The binder covers a mostly helical surface of its target, a bacterial protein containing a type IV restriction endonuclease Mrr domain. The surface combines a nonpolar patch of leucine and valine with small and polar side chains, a glutamate, and an adjoining lysine-bearing stretch of strand and loop. All structures and binding outcomes described here are computed predictions, not measurements.

Target sequence: MANSDNPKRGKVFQQKVLALACKEFKKNFIEEKAVMIGKPEKEHRFDCVSSDSSIIIECKCYSWTKGNNVPSAKMSTLNEAVLYLRNSETSALKIIALKKDFSTKKNETLAQYYLRTYGHLLADIQIWEVDEDDHFYKLV

Starting sequence of the 66-residue minibinder: GLSPAERERIDREQIAARRRFNEKSNPVIAEMFGMGPLTAEQFEEFKRRTDALVAEFEREMEEAKQ

Predicted starting complex, target first:
Amino acid sequence: MANSDNPKRGKVFQQKVLALACKEFKKNFIEEKAVMIGKPEKEHRFDCVSSDSSIIIECKCYSWTKGNNVPSAKMSTLNEAVLYLRNSETSALKIIALKKDFSTKKNETLAQYYLRTYGHLLADIQIWEVDEDDHFYKLV
Amino acid sequence: GLSPAERERIDREQIAARRRFNEKSNPVIAEMFGMGPLTAEQFEEFKRRTDALVAEFEREMEEAKQ
């Protein structure tokens, strides 16, 4: 799969995460639900939020580049999502859900690369992966 | 098709472009994540700065192919 930003593929992944999160956390989730962020507060829509707003999930369906190189522009976009999550004024559980994309050349998944490089930005945000068999698990 | 030498040059130039992008973006990341709660204006400023860096990176990645 190319590293292009395909809105349809991102929406399909988001709906998959929605269903998996409902099963995992035993809660109803709402797509594109507003949560207050920043100071002064403003609304920001996150990809999947539990109906009681106790769990906030951003979904990213990113892949290594064609040559198994780092998708630097996508990593920048991921840092933006982390910034929005860090600026939510809630005590909610905050999750980045990433498609598992393992590189045999790099011997790590894209999520593992992000944690190694930018994990210090995460504060209380968790990274979860969705593998090819739709297993949904906390990476760390 | 590309010769092995041309492919190697393109790879080298694209690696350099990624390095320059990271070197320019890291201070911006540190600034924005080191602040307390952000205003709407600060979110927009961060996005403008990172979008500009991404655009420059993408131009350099494309130019390397030539």

The binder meets the target with two helices and the loop between them. On the first helix, Phe21 rests on target Ser72, while Ile29, Met32 and Phe33 cover the patch around target Leu83 and Leu121. In the binder's loop, Leu38 forms a main-chain hydrogen bond with target Lys39. The second helix places Phe43 against target Ile37 and Tyr84, then runs past target Glu80 toward Ala73 and Ser72.

Trial 1 makes the edit Phe21Ile, and the variant ranks far lower than the starting design. The original ring lies against target Ser72, whereas with isoleucine no reliable binding arrangement is predicted. Both side chains are nonpolar, so the result suggests that hydrophobic character alone is insufficient here and that a flat ring fits better than a branched chain.

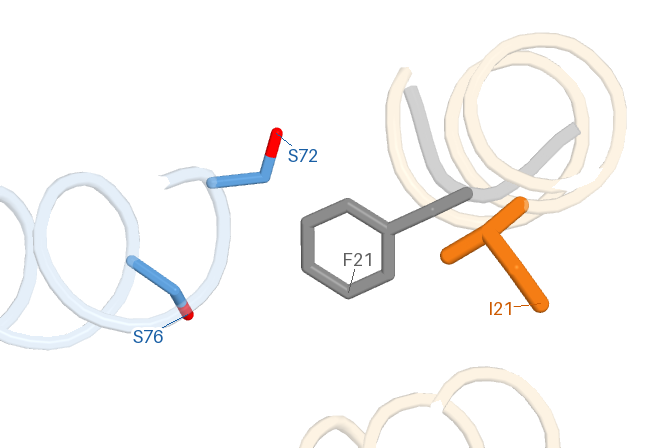
Phe21Ile is overlaid on the earlier design's pose, with the old side chain in gray, the new one in orange, and target Ser72 and Ser76 in blue. Only one of the repeated predictions is pictured each time, with dashes for its possible hydrogen bonds; the text goes by what most predictions agree on, which may be fewer bonds.

In trial 2, Phe21His also scores far below the starting design. The model cannot place this variant with confidence, so no replacement for the contact with target Ser72 can be described. Histidine keeps a flat ring, but it is smaller and more polar than phenylalanine, and either difference may matter.

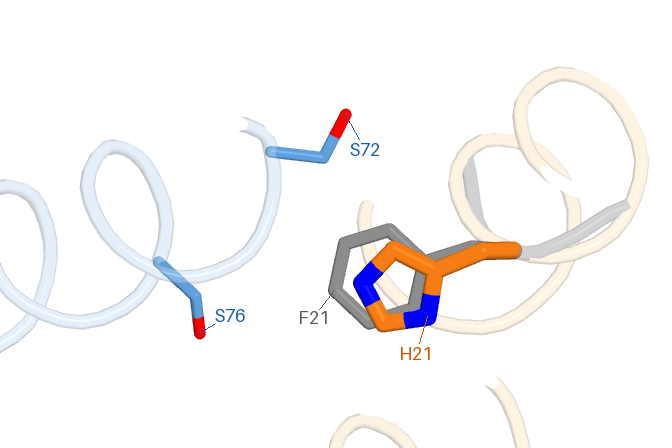
Phe21His is laid onto the earlier pose beside target Ser72 and Ser76.

Trial 3 combines Phe21His, Asn22Leu and Thr39Gln, and ranks far lower than the start. Before the edits, binder Asn22 only grazes target Ser72, and Thr39 in the loop brushes target Lys39 and Pro40. Afterward, the binder's position is uncertain. Phe21His alone produces a large drop, so little can be inferred about its companions.

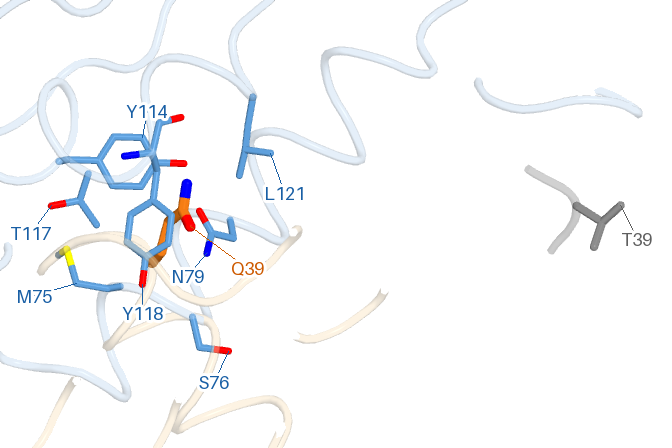
The variant carrying Thr39Gln is superimposed on the earlier pose, with target residues including Ser76, Asn79 and Tyr118.

With Phe33Ala, Phe43Met and Phe46Gln, trial 4 scores far below the start. Binder Phe33 originally lies against target Val82, Leu83, Arg86 and Leu121, and Phe43 against target Ile37, Leu83, Tyr84 and Asn87, while Phe46 makes no consistent contact. The variant has no dependable placement. Removing these rings probably strips away much of the nonpolar packing, though the effects cannot be separated.

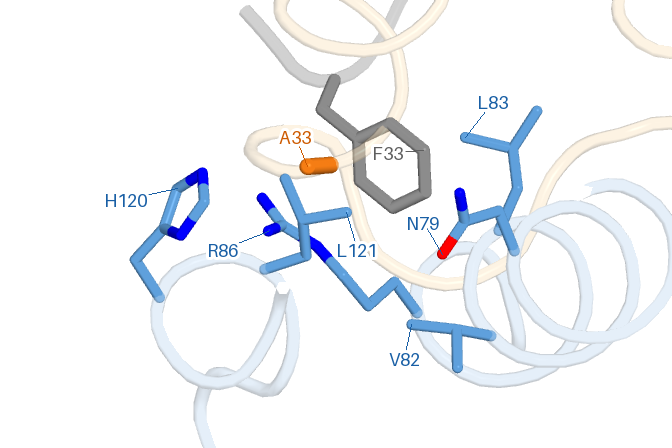
Phe33Ala is shown on the earlier pose near target Val82, Leu83, Arg86 and Leu121.

Trial 5 introduces Phe21Ser, Leu38Asn and Phe43Val, which together rank far lower than the start. Besides the rings on both helices, the edits replace a loop leucine that nestles against target Leu83 and Asn87, and no convincing complex is predicted. Each new side chain is smaller or more polar, so a combined loss of packing is a plausible cause.

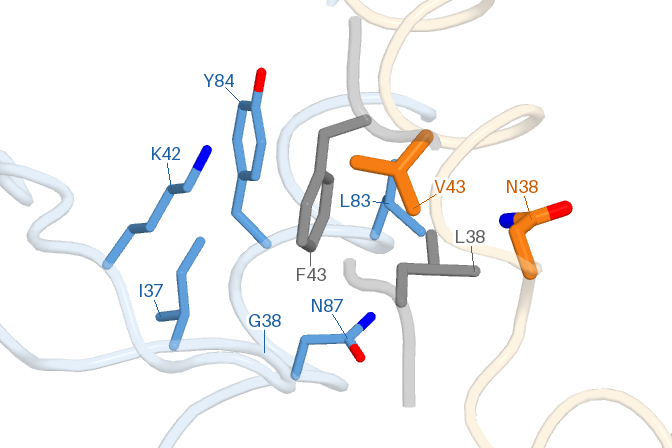
Phe43Val and Leu38Asn appear with target Ile37, Leu83, Tyr84 and Asn87.

Phe33Leu, the single edit in trial 6, scores far below the starting design. Phenylalanine spans target Val82, Leu83, Arg86 and Leu121, but the leucine variant finds no well-defined position. That such a conservative edit costs so much suggests that this patch needs the reach and broad face of the ring.

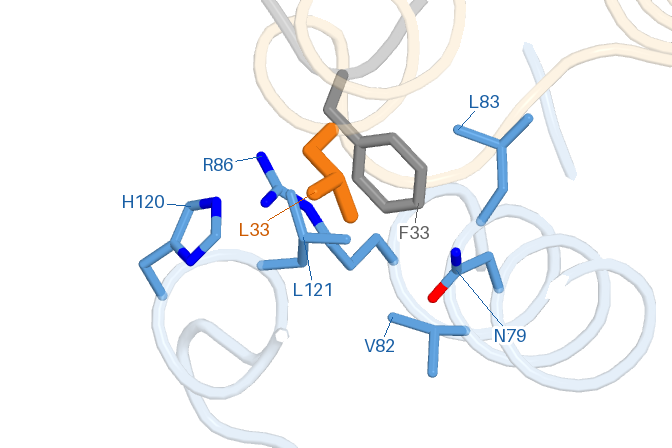
Phe33Leu is overlaid on the earlier pose among target Val82, Leu83, Arg86 and Leu121.

Trial 7 joins Phe33Asn, Phe43Arg and Val54Arg, and ranks far lower than the start. The edits put polar or charged groups in place of the rings flanking target Leu83 and the valine touching target Ala73, and the new contacts cannot be reliably modelled. Loss of the rings could account for the drop, leaving the effect of Val54Arg unknown.

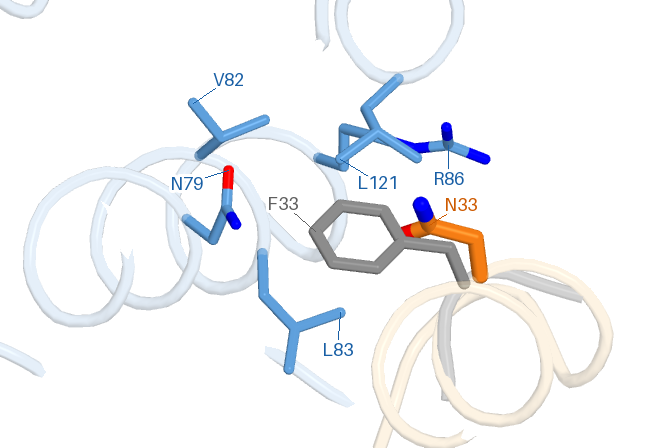
Phe33Asn is laid onto the earlier pose with target Val82, Leu83, Arg86 and Leu121.

In trial 8, Met32Phe scores far above the start and becomes the best design so far. The methionine on the first helix sits against target Leu83, whereas the new ring only skims it. Elsewhere, binder Lys47 gains packing against target Glu80. These contacts do not readily explain so large a gain, although the ring may help to steady the binder's own fold. The edit is carried forward.

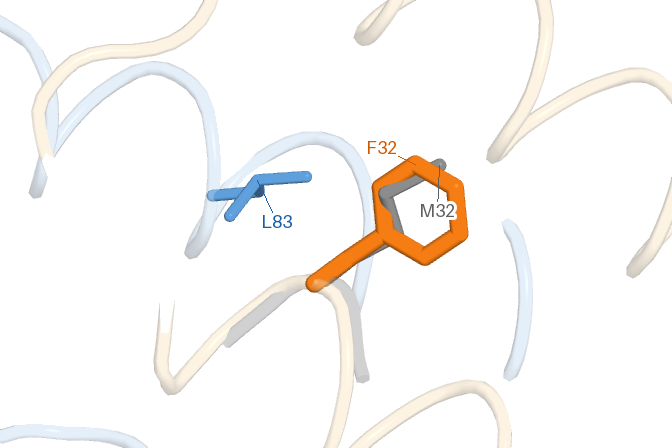
Met32Phe is shown beside target Leu83.

Trial 9 adds Thr39Met and ranks about level with the best design so far, so the edit is not kept. Threonine and methionine both make only glancing contact with target Lys39 and Pro40. The longer, less polar side chain appears to find nothing more to engage from this loop position.

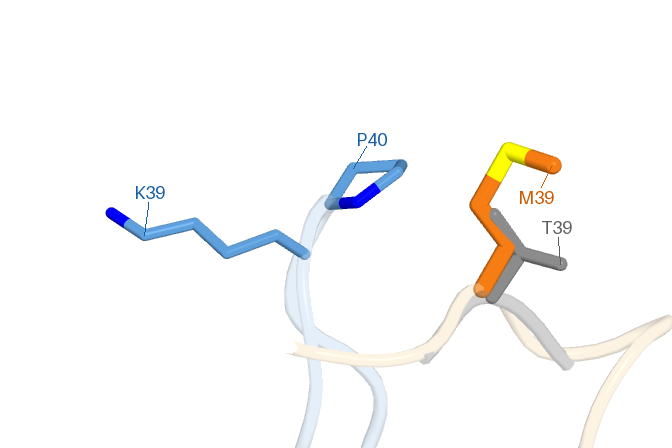
Thr39Met is shown with target Lys39 and Pro40.

Phe33Ser, Pro37Trp and Leu38Asn make up trial 10, which scores far below the best design so far. In that design, Phe33 covers the target's nonpolar patch, Pro37 leans on target Lys39, and Leu38 contacts target Leu83 and Asn87. The variant cannot be positioned reliably. Given the result for Phe33Leu, serine at position 33 may be enough to cause the drop, but the loop edits could contribute.

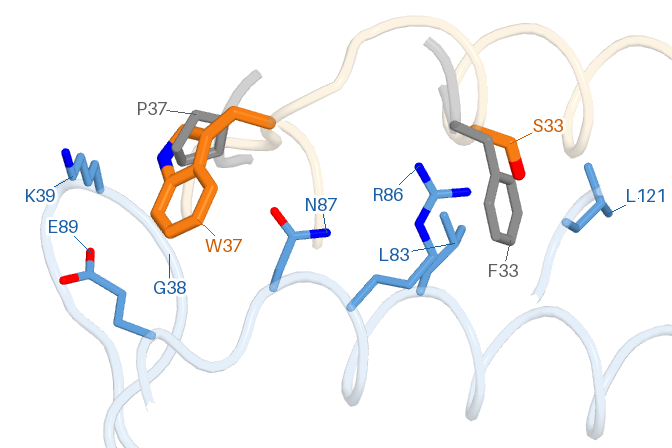
Pro37Trp and Phe33Ser appear with target residues including Lys39, Leu83, Arg86 and Leu121.

Trial 11 tests Lys47Arg, which scores about the same as the best design so far and is not retained. Lysine on the second helix lies against target Glu80. Arginine keeps that packing and adds a salt bridge to Glu80 and a hydrogen bond to target Tyr84, while the like-charge approach of binder Asp51 to Glu80 disappears. These apparently favorable changes bring no clear gain, perhaps because polar contacts must compete with water.

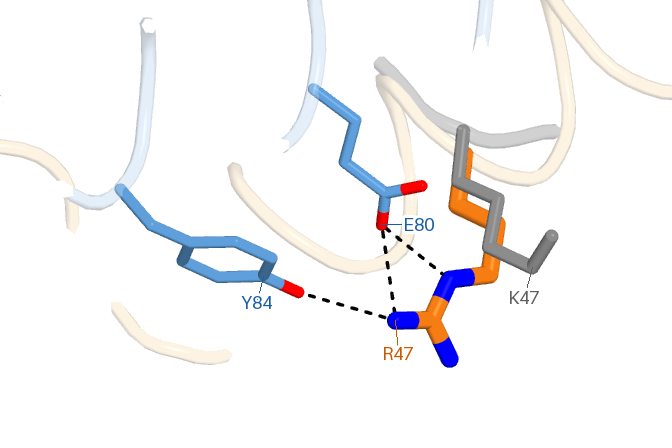
Lys47Arg is shown with target Glu80 and Tyr84.

With Val54Trp, trial 12 ranks far lower than the best design so far. Both side chains touch target Ala73 from the second helix, but the variant loses a hydrogen bond between binder Arg18 and target Ser72. The wide, rigid indole gains no new partner and may disturb how this end of the binder sits.

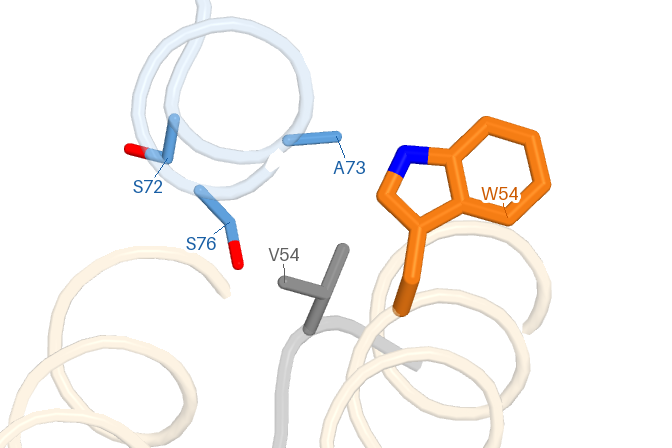
Val54Trp is shown near target Ser72, Ala73 and Ser76.

Thr50Tyr, in trial 13, scores below the best design so far. Threonine on the second helix scarcely reaches target Ser76 and Glu80. Tyrosine presses against both and against target Asn79, forming hydrogen bonds to Asn79 and the Ser76 backbone. Binder Phe21 and Glu58 also gain contacts, and Lys47 trades its packing on target Glu80 for a salt bridge, but Phe43 loses touch with target Leu83. The tyrosine may shift the interface unfavorably, though the contacts alone do not explain the drop.

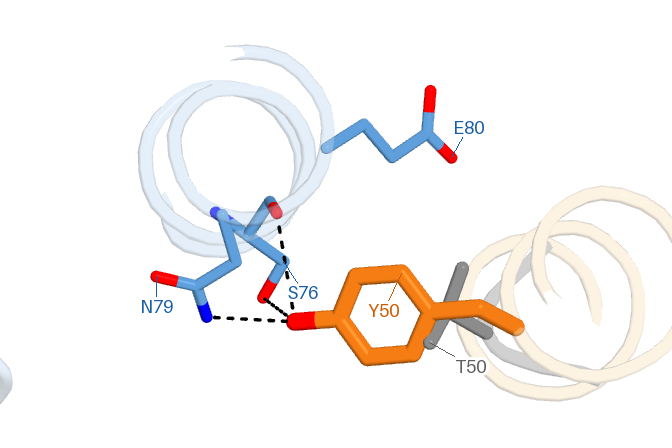
Thr50Tyr is shown with target Ser76, Asn79 and Glu80.

Trial 14 makes the edit Phe43Trp and ranks far lower than the best design so far. Phenylalanine fits among target Ile37, Leu83, Tyr84 and Asn87, whereas the tryptophan variant yields no trustworthy arrangement. Aromatic character is preserved, so the likely difficulty is the size or shape of the fused ring.

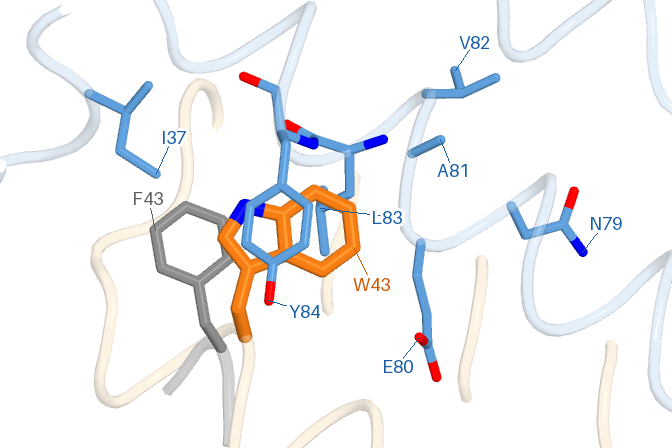
Phe43Trp is superimposed on the earlier pose near target Ile37, Glu80, Leu83 and Tyr84.

In trial 15, Ile15Asp ranks higher than the best design so far and is carried forward with Met32Phe. Neither side chain makes lasting contact with the target from this position on the first helix. Nearby, binder Arg18 gives up its hydrogen bond to target Ser72 and settles against target Asn69, while binder Lys47 loses its packing on target Glu80. The benefit seems indirect: aspartate may suit an exposed site better or help to orient Arg18 one turn away.

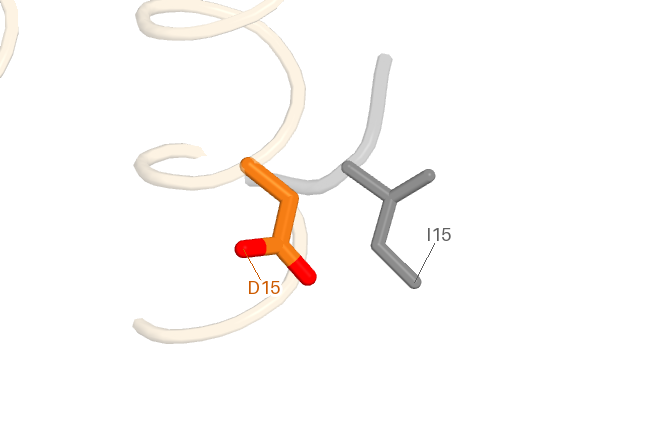
Ile15Asp is shown with no target residue close enough to be drawn.

Trial 16 combines Ala40Pro, Phe46Tyr and Val54Arg, and scores above the best design so far, so all three are kept. At the start of the second helix, proline retains alanine's contact with target Lys42 and also meets the target's own Pro40. Tyr46 rests on target Glu80 and Leu83, as phenylalanine does before the edit. Arg54 keeps valine's contact with target Ala73 and adds packing and a hydrogen bond to target Ser76, along with a salt bridge to target Glu80.

Elsewhere, binder Phe21, Thr39 and Phe43 gain contacts with target Ser76, Pro40 and Gly38, respectively, while binder Pro37 leaves target Lys39. Flexible, positively charged arginine plausibly suits this polar stretch better than tryptophan does, but the gain cannot be assigned to any one edit.

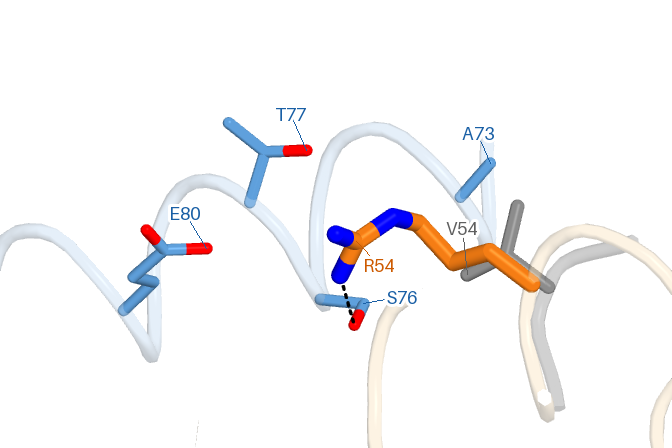
Val54Arg is shown with target Ala73, Ser76, Thr77 and Glu80.

Trial 17 applies Asn22Asp, Phe32Tyr and Pro40Ala, and ranks about even with the best design so far, which stays in place. Binder positions 22 and 32 remain in marginal contact with target Tyr118 and Leu83, respectively. Alanine at position 40 only brushes target Lys42, and both it and binder Thr39 lose the packing against target Pro40. Unless the edits offset one another, those contacts appear to contribute little.

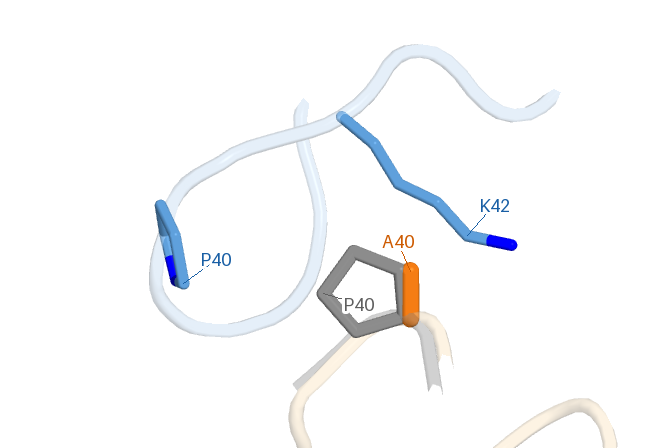
The binder edit Pro40Ala is shown beside target Pro40 and Lys42.

The best design overall comes from trial 16. It carries Ile15Asp, Met32Phe, Ala40Pro, Phe46Tyr and Val54Arg, ranks far higher than the start, and has a confidently predicted interface.

Final sequence: GLSPAERERIDREQDAARRRFNEKSNPVIAEFFGMGPLTPEQFEEYKRRTDALRAEFEREMEEAKQ

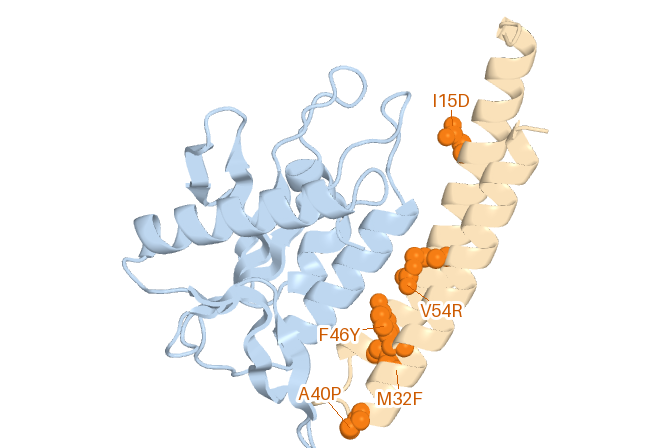
The whole final complex shows the target in pale blue and the binder in pale orange, with side chains that differ from the start as orange spheres.

Against this target, the predictions favor phenylalanine at binder positions 21, 33 and 43. Phe21 lies over target Ser72 and Ser76, Phe33 covers the Val82, Leu83 and Leu121 patch, and Phe43 sits among target Ile37, Tyr84 and Asn87. Every variant replacing one of them ranks far lower, even with leucine at 33 or tryptophan at 43. Binder Leu38 adds nonpolar packing and backbone hydrogen bonds to target Lys39 and Asn87, although its side chain is never tested alone.

Around this core, the predictions favor an aromatic ring at binder position 32 and aspartate over isoleucine at 15. They also favor Arg54, facing target Ser76 and Glu80, as part of a set with Pro40 and Tyr46. Methionine at 39 and arginine at 47 are tolerated without benefit. The changes to avoid, as modelled, are any replacement of the core phenylalanines and bulky rings at positions 50 and 54, even where such a ring adds contacts.